# A minibinder for an Hpt domain protein, trial by trial

The target was an Hpt domain-containing protein from Pseudomonas aeruginosa: MEAITGGEPAALQRLLETLLASSRDDRTRLAELLELADLQGVAELAHRIKGAARVVGSSLLVESCSCLEKACQNPSESSERIANLASSLEGRLSAFEISISTELAKL

The starting design was a 72-residue, three-helix minibinder: HMSKKEKKKKKLFEKAAEILLRIRINANGEGGGESSADELEENEPAHERFVEALLEGDEDEAAEVFKEFRSQ

The two are predicted to dock like this:
């Protein structure tokens, strides 16, 4: 008996693993770009994360990404506000990943 | 009309849509969204296409929607 698969659960598992890996990579890259103070890079990343958030239908993720993207593009924005928005986005990505991991464990 | 394989795949992707709903609810937090953002209240087209593809068992379309909207 092969515990790995019944082809159909494997497809769902692959989809969820794709979403999970993408979110983890985004969190890692966000931290890297912030460390480099690369605000254009942060804005571009937030824009891509927003696209994924729209697909999964998470309004709070979409809003968090929009706020961070706009803040990074605003020359008058304080670095403290950008750091706070980035921390909020990181937390929402972490919560999203926990939710996916919980669903993967049920498979 | 649908083969057994197609029925099983469709059932799988209906389950995926239910899971995504639970993920969405948990990611938005218990107690409802404070600012249930207006940007998403209007049935986000990306989400509609993704869920529709899942409900029809169209794994390739679901993956394509994710890829497409992430790169916009």
């Amino acid at each position: 008996m092969e515990a790995i698969t019944g082809g159909e659960p494997a497809a769902l598992q692959r989809l969820l693993e794709t979403l999970l890996a993408s979110s983890r990579d985004d969190r890692t890259r966000l931290a890297e770009l912030l460390e480099l103070a690369d605000l254009q890079g942060v804005a571009e990343l937030a824009h891509r994360i927003k696209g994924a958030a729209r697909v999964v239908g998470s309004s709070l993720l979409v809003e968090s990404c929009s706020c961070l993207e706009k803040a990074c593009q605003n020359p008058s924005e304080s670095s403290e506000r950008i750091a706070n928005l980035a921390s909020s986005l990181e937390g929402r990505l972490s919560a999203f990943e926990i939710s996916i991991s919980t669903e993967l464990a049920k498979l | 009309h649908m083969s057994k394989k197609e029925k099983k795949k469709k059932k799988l992707f209906e389950k995926a849509a239910e899971i995504l709903l639970r993920i969405r609810i948990n990611a938005n937090g218990e107690g409802g969204g404070e600012s249930s953002a207006d940007e998403l209240e209007e049935n986000e087209p990306a989400h509609e296409r993704f869920v529709e593809a899942l409900l029809e068992g169209d794994e390739d379309e679901a993956a394509e929607v994710f890829k497409e909207f992430r790169s916009q």

All structures and binding effects described here were predicted by computation, and none was measured.

The site combined hydrophobic helical surfaces, charged residues and a short loop at target G57 and S58. Binder helix 1 lay against target L12, L16, F96 and I100, helix 2 ran past target R54 through S59, and helix 3 reached target L19, S22, D26 and R48. Each trial was compared with its parent, the best design up to that point.

## 1. E39I/E44K/A46S

E39I/E44K/A46S improved predicted affinity over the starting design and became the parent. On binder helix 2, E39 had lacked a stable partner, whereas I39 rested against target R54, G57 and S59. E44K gave up a salt bridge to target R54, and A46S gave up packing with target R54 and V55. The binder also shifted, bringing its L20 against target V56. The new hydrophobic packing may have outweighed the losses, but no single substitution can be credited.

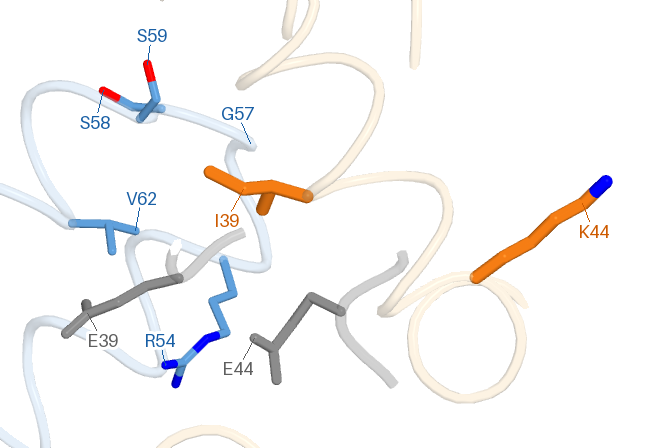
E39I and E44K near target R54, G57 and S59, with the old binder laid onto the new pose, old side chains gray, new ones orange and target residues blue. Here and below, any dashes link polar atoms that lie close in one sampled model; only those that persist from model to model count as bonds in the text.

## 2. E30Q

The predicted outcome of E30Q was a large loss of binding. From a binder loop, E30 had hydrogen-bonded to target S58 and S59 and to the backbone of target S59 and L60. The variant could not be placed reliably. Glutamine is similar in size but neutral, which suggests that this network depended on the carboxylate, a strong hydrogen-bond acceptor.

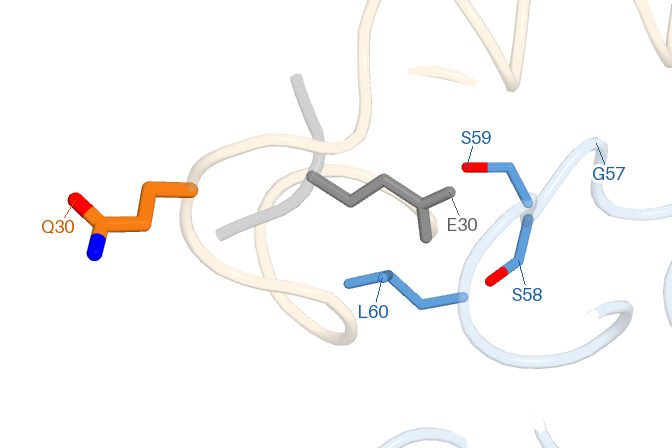
E30Q laid onto the parent's pose, beside target G57, S58, S59 and L60.

## 3. R24Q

Computationally, the binder carrying R24Q bound less well than the parent. On binder helix 1, R24 had lain along target V56, G57 and S58 and hydrogen-bonded to the V56 backbone. The shorter glutamine lost target V56 and bonded to target S58, while binder E30 lost its own bond to that serine. The cost may therefore have included disturbing a neighbor.

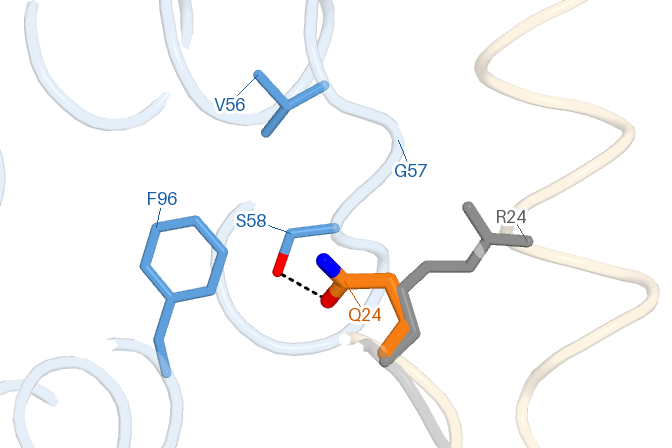
R24Q with target V56, G57, S58 and F96.

## 4. L20K

If L20K were made, binding would probably be severely compromised. Binder L20, on helix 1, had touched target V56, and the variant had no dependable binding pose. A likely reason is that lysine put a charge against a nonpolar surface, where little could compensate for stripping away its water.

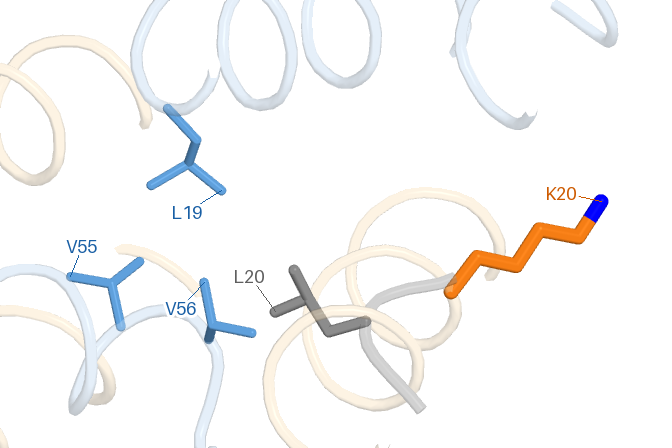
L20K laid onto the parent's pose, near target L19, V55 and V56.

## 5. I19D/E56M/R70A

With I19D/E56M/R70A, predicted affinity fell far below the parent's. Binder I19, on helix 1, had packed against target L12, L16 and E103, poor company for an aspartate. Binder R70, on helix 3, had made a hydrogen bond to target S22 and a salt bridge to target D26, neither possible for an alanine side chain. Binder E56 had no lasting contact. The variant's placement was uncertain, and the three effects could not be separated.

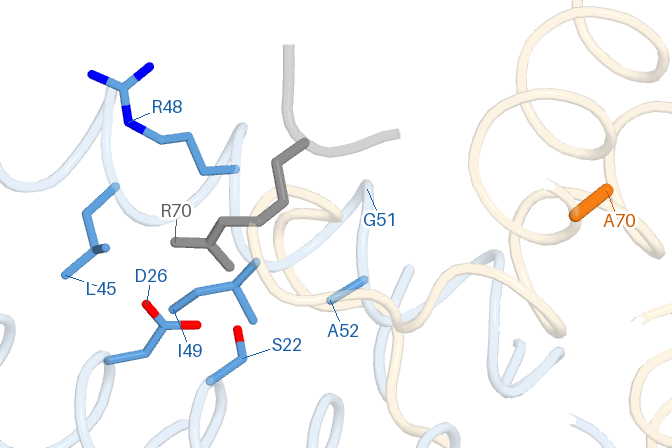
R70A laid onto the parent's pose, near target S22, D26 and R48.

## 6. I39V/E56D/E59V

The modelled result of I39V/E56D/E59V was a large loss of binding. Shortening binder I39 by one carbon went with the loss of its contacts to target R54, G57 and S59, while binder position 56 stayed unengaged. On binder helix 3, E59 had only grazed target R14, but V59 settled against target A11 and L15. The whole binder moved, and its L20 packing and R24 hydrogen bond to target V56 disappeared. Either valine could have contributed.

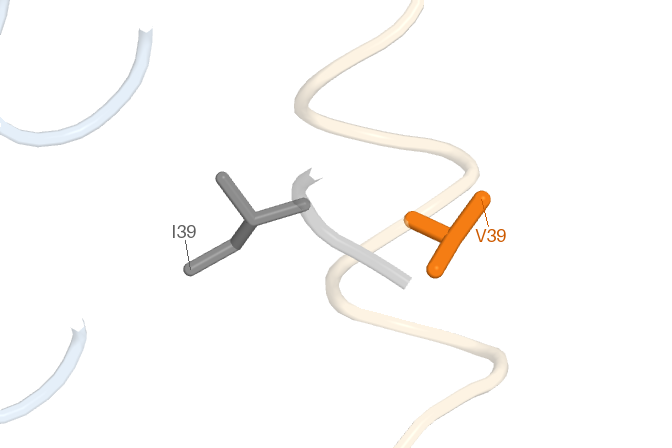
I39V with the old binder laid onto the new pose and no target residue near enough to draw.

## 7. L55V/F69Q/R70E

In the model, the binder carrying L55V/F69Q/R70E bound less favorably than the parent. L55V traded target G7 for A11 and R14, and F69Q kept target V55 while adding G51. R70E exchanged bonds to target S22 and D26 for a salt bridge with target R48. These new contacts apparently did not repay the losses, which included the packing of binder L20 and R24 against target V56.

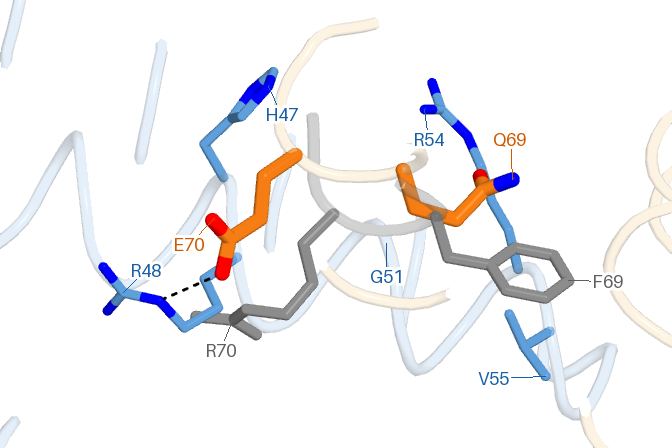
R70E and F69Q near target H47, R48, G51 and V55, with the old binder laid onto the new pose.

## 8. A16S

If A16S were made, binding would probably improve, and this variant became the parent. Alanine and serine at this binder helix 1 position both only brushed target L12 and L15, so the contacts did not explain the gain.

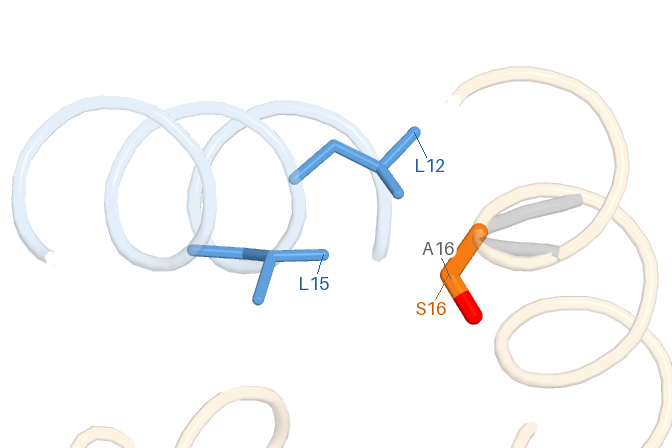
A16S beside target L12 and L15.

## 9. K67F

K67F diminished predicted affinity relative to the parent. Neither side chain at this binder helix 3 position made steady contact with the target. Elsewhere, binder H47 and F50 lost their hold on target V55, and F50 picked up target T18, so the effect was presumably indirect.

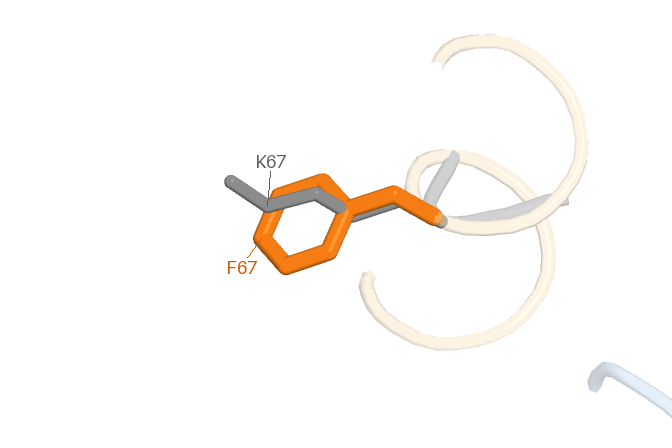
K67F, with no target residue near enough to draw.

## 10. A27L

The computed outcome of A27L was a large loss of binding. Like alanine, leucine on binder helix 1 sat against target A95 and F96. However, binder N28 lost its contacts with target R92 and F96, and binder I23 lost its backbone hydrogen bond to target S99. Although other hydrogen bonds formed, the extra bulk probably disturbed a close fit between helices.

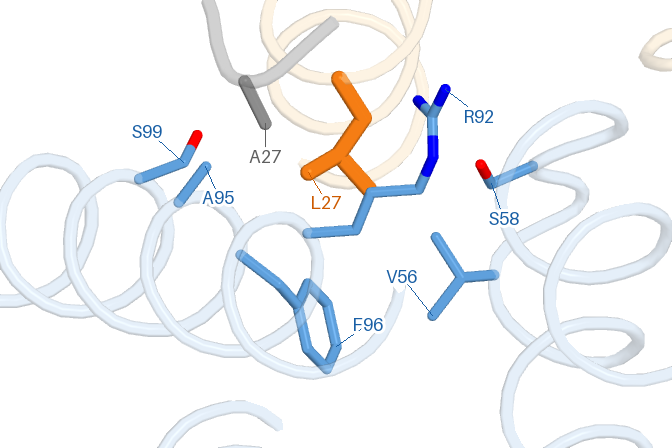
A27L among target R92, A95, F96 and S99.

## 11. E59V

Computationally, the binder carrying E59V bound far less well than the parent. In this parent, binder E59 formed a salt bridge with target R14. Valine instead lodged against target A11, L12 and L15, and the pose shifted, separating binder L12 from target A11 and L12, and binder L20 from target V56. The new hydrophobic contact seems to have come at the expense of the overall fit.

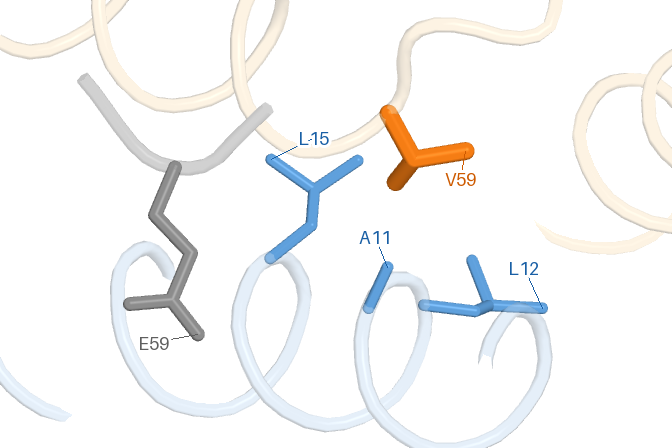
E59V near target A11, L12 and L15, with the old binder laid onto the new pose.

## 12. K11R/A27L/A63P

K11R/A27L/A63P would be expected to compromise binding severely. K11R turned a marginal contact with target E8 into a salt bridge, and A63P brought a previously unengaged position just within reach of target T18. Binder L27 again met target A95 and F96, with the same losses at binder I23 and N28 as in trial 10. A27L could thus account for the result, though proline may also have strained binder helix 3.

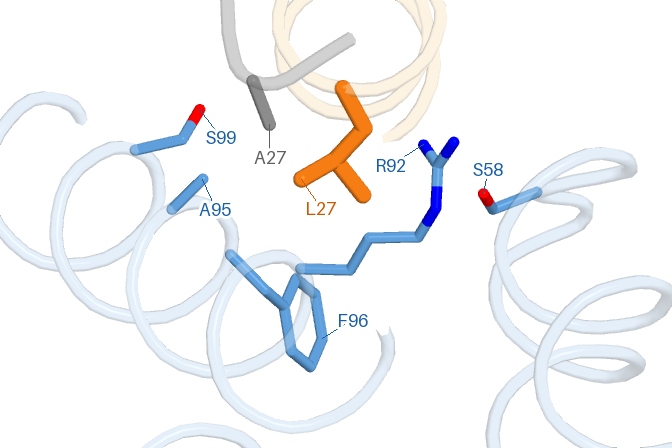
A27L with target S58, R92, A95, F96 and S99.

## 13. N28D/H47Q/E59V

With N28D/H47Q/E59V, predicted affinity dropped far below the parent's. Binder D28 kept target L60 but lacked the asparagine's contacts with target R92 and F96. H47Q moved a hydrogen bond from the backbone of target V55 to that of V56. E59V again traded target R14 for A11, with another shift in pose. Since E59V was damaging alone, this trial said little about its companions.

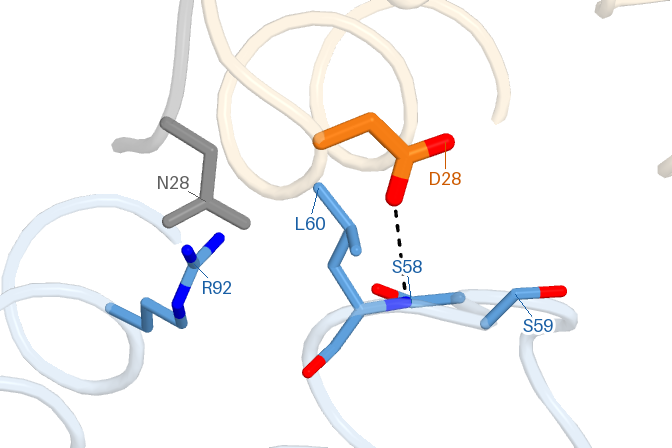
N28D near target S58, S59, L60 and R92, with the old binder laid onto the new pose.

## 14. R70A

The predicted outcome of R70A alone was a large loss of binding. Alanine gave up the bonds to target S22 and D26 and only skimmed target H47, R48 and G51. Binder H47 and F66 also lost packing against target V55. The milder loss in trial 7, where glutamate still engaged target R48, hints that reach and polar contacts both mattered, although that design differed elsewhere too.

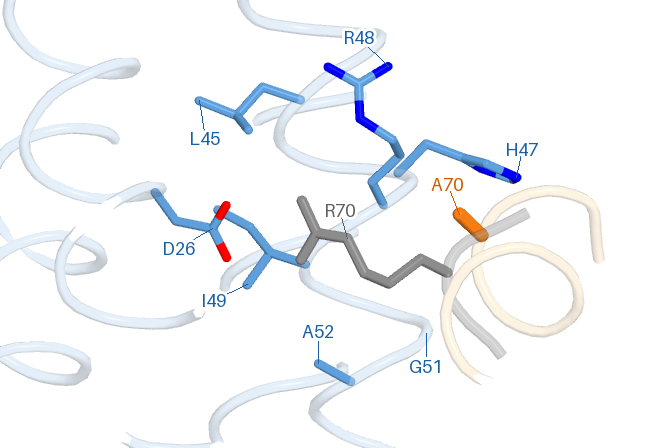
R70A near target D26, H47, R48 and G51.

## 15. H47Q

In the model, the binder carrying H47Q bound more favorably than the parent and replaced it. On binder helix 2, glutamine kept histidine's hydrogen bond to the backbone of target V55 but not its packing against that residue. A more flexible donor may have fitted more easily, though the contacts offered no clear explanation. The combination in trial 13 had concealed a useful substitution.

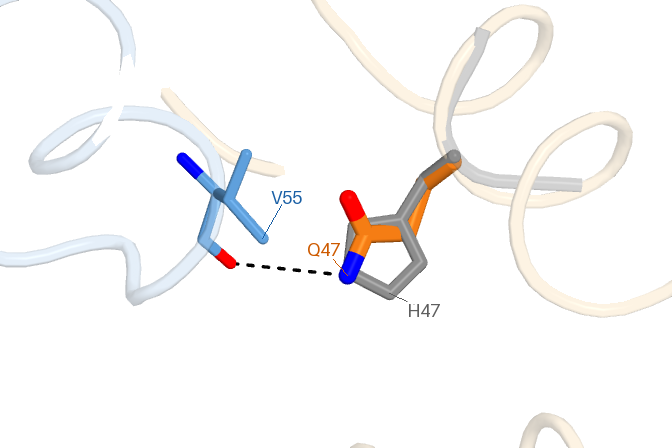
H47Q beside target V55.

## 16. I23L

If I23L were made, binding would probably be greatly weakened. Binder I23, on helix 1, had nestled among target F96, S99, I100 and E103, and the variant could not be positioned with confidence. Leucine matches isoleucine in size but branches farther from the backbone, so this surface appears to select for shape as well as hydrophobicity.

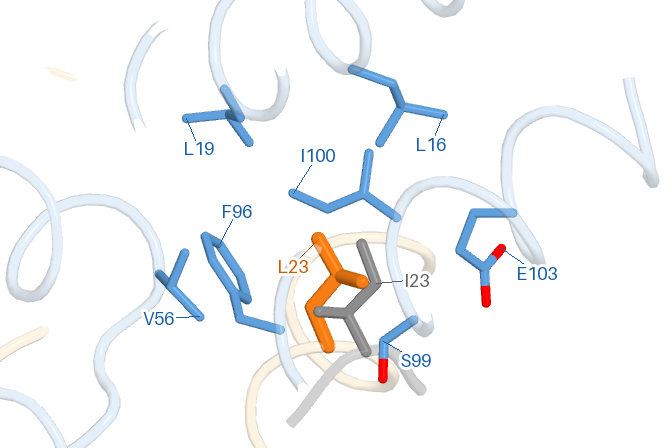
I23L with target L16, F96, S99, I100 and E103.

## The resulting design

The best design overall carried A16S/E39I/E44K/A46S/H47Q: HMSKKEKKKKKLFEKSAEILLRIRINANGEGGGESSADILEENKPSQERFVEALLEGDEDEAAEVFKEFRSQ

It was predicted to bind far better than the starting design, with a confidently modelled interface.

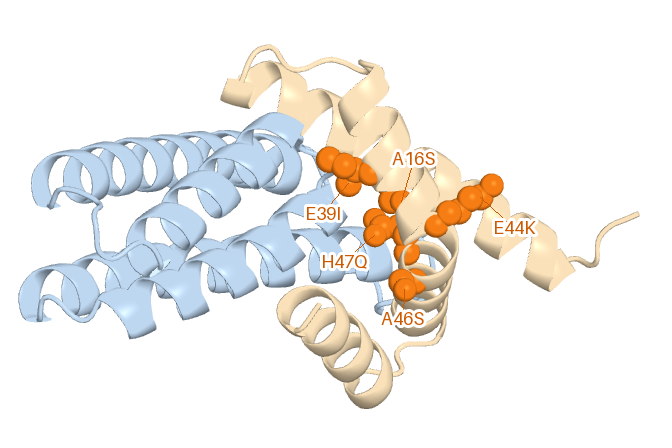
The whole final complex, with the target pale blue, the binder pale orange and side chains that differ from the start as orange spheres.

## What this target wants from a binder

Along binder helix 1, the predictions favor closely fitted nonpolar side chains: isoleucine at 23 against target F96 and I100, a small alanine at 27, leucine at 20 and probably isoleucine at 19. Binder F50 and F66 added aromatic packing around target V55, although neither was varied.

Around target V55 through L60, they favor hydrogen-bonding partners, especially for the backbone: arginine at binder position 24, glutamate at 30 and glutamine at 47. Binder I39 added packing there but was only tested alongside other changes. On binder helix 3, they favor keeping R70 opposite target S22 and D26, and E59 over valine, even though its salt bridge to target R14 was not a constant feature. Serine was preferred to alanine at binder position 16, for unclear reasons.

The predictions argue against lysine at binder position 20, altered branching at 23, added bulk at 27, glutamine in place of the charges at 24 or 30, valine at 59 and truncation at 70. Fresh contacts seldom compensated for disturbing this arrangement.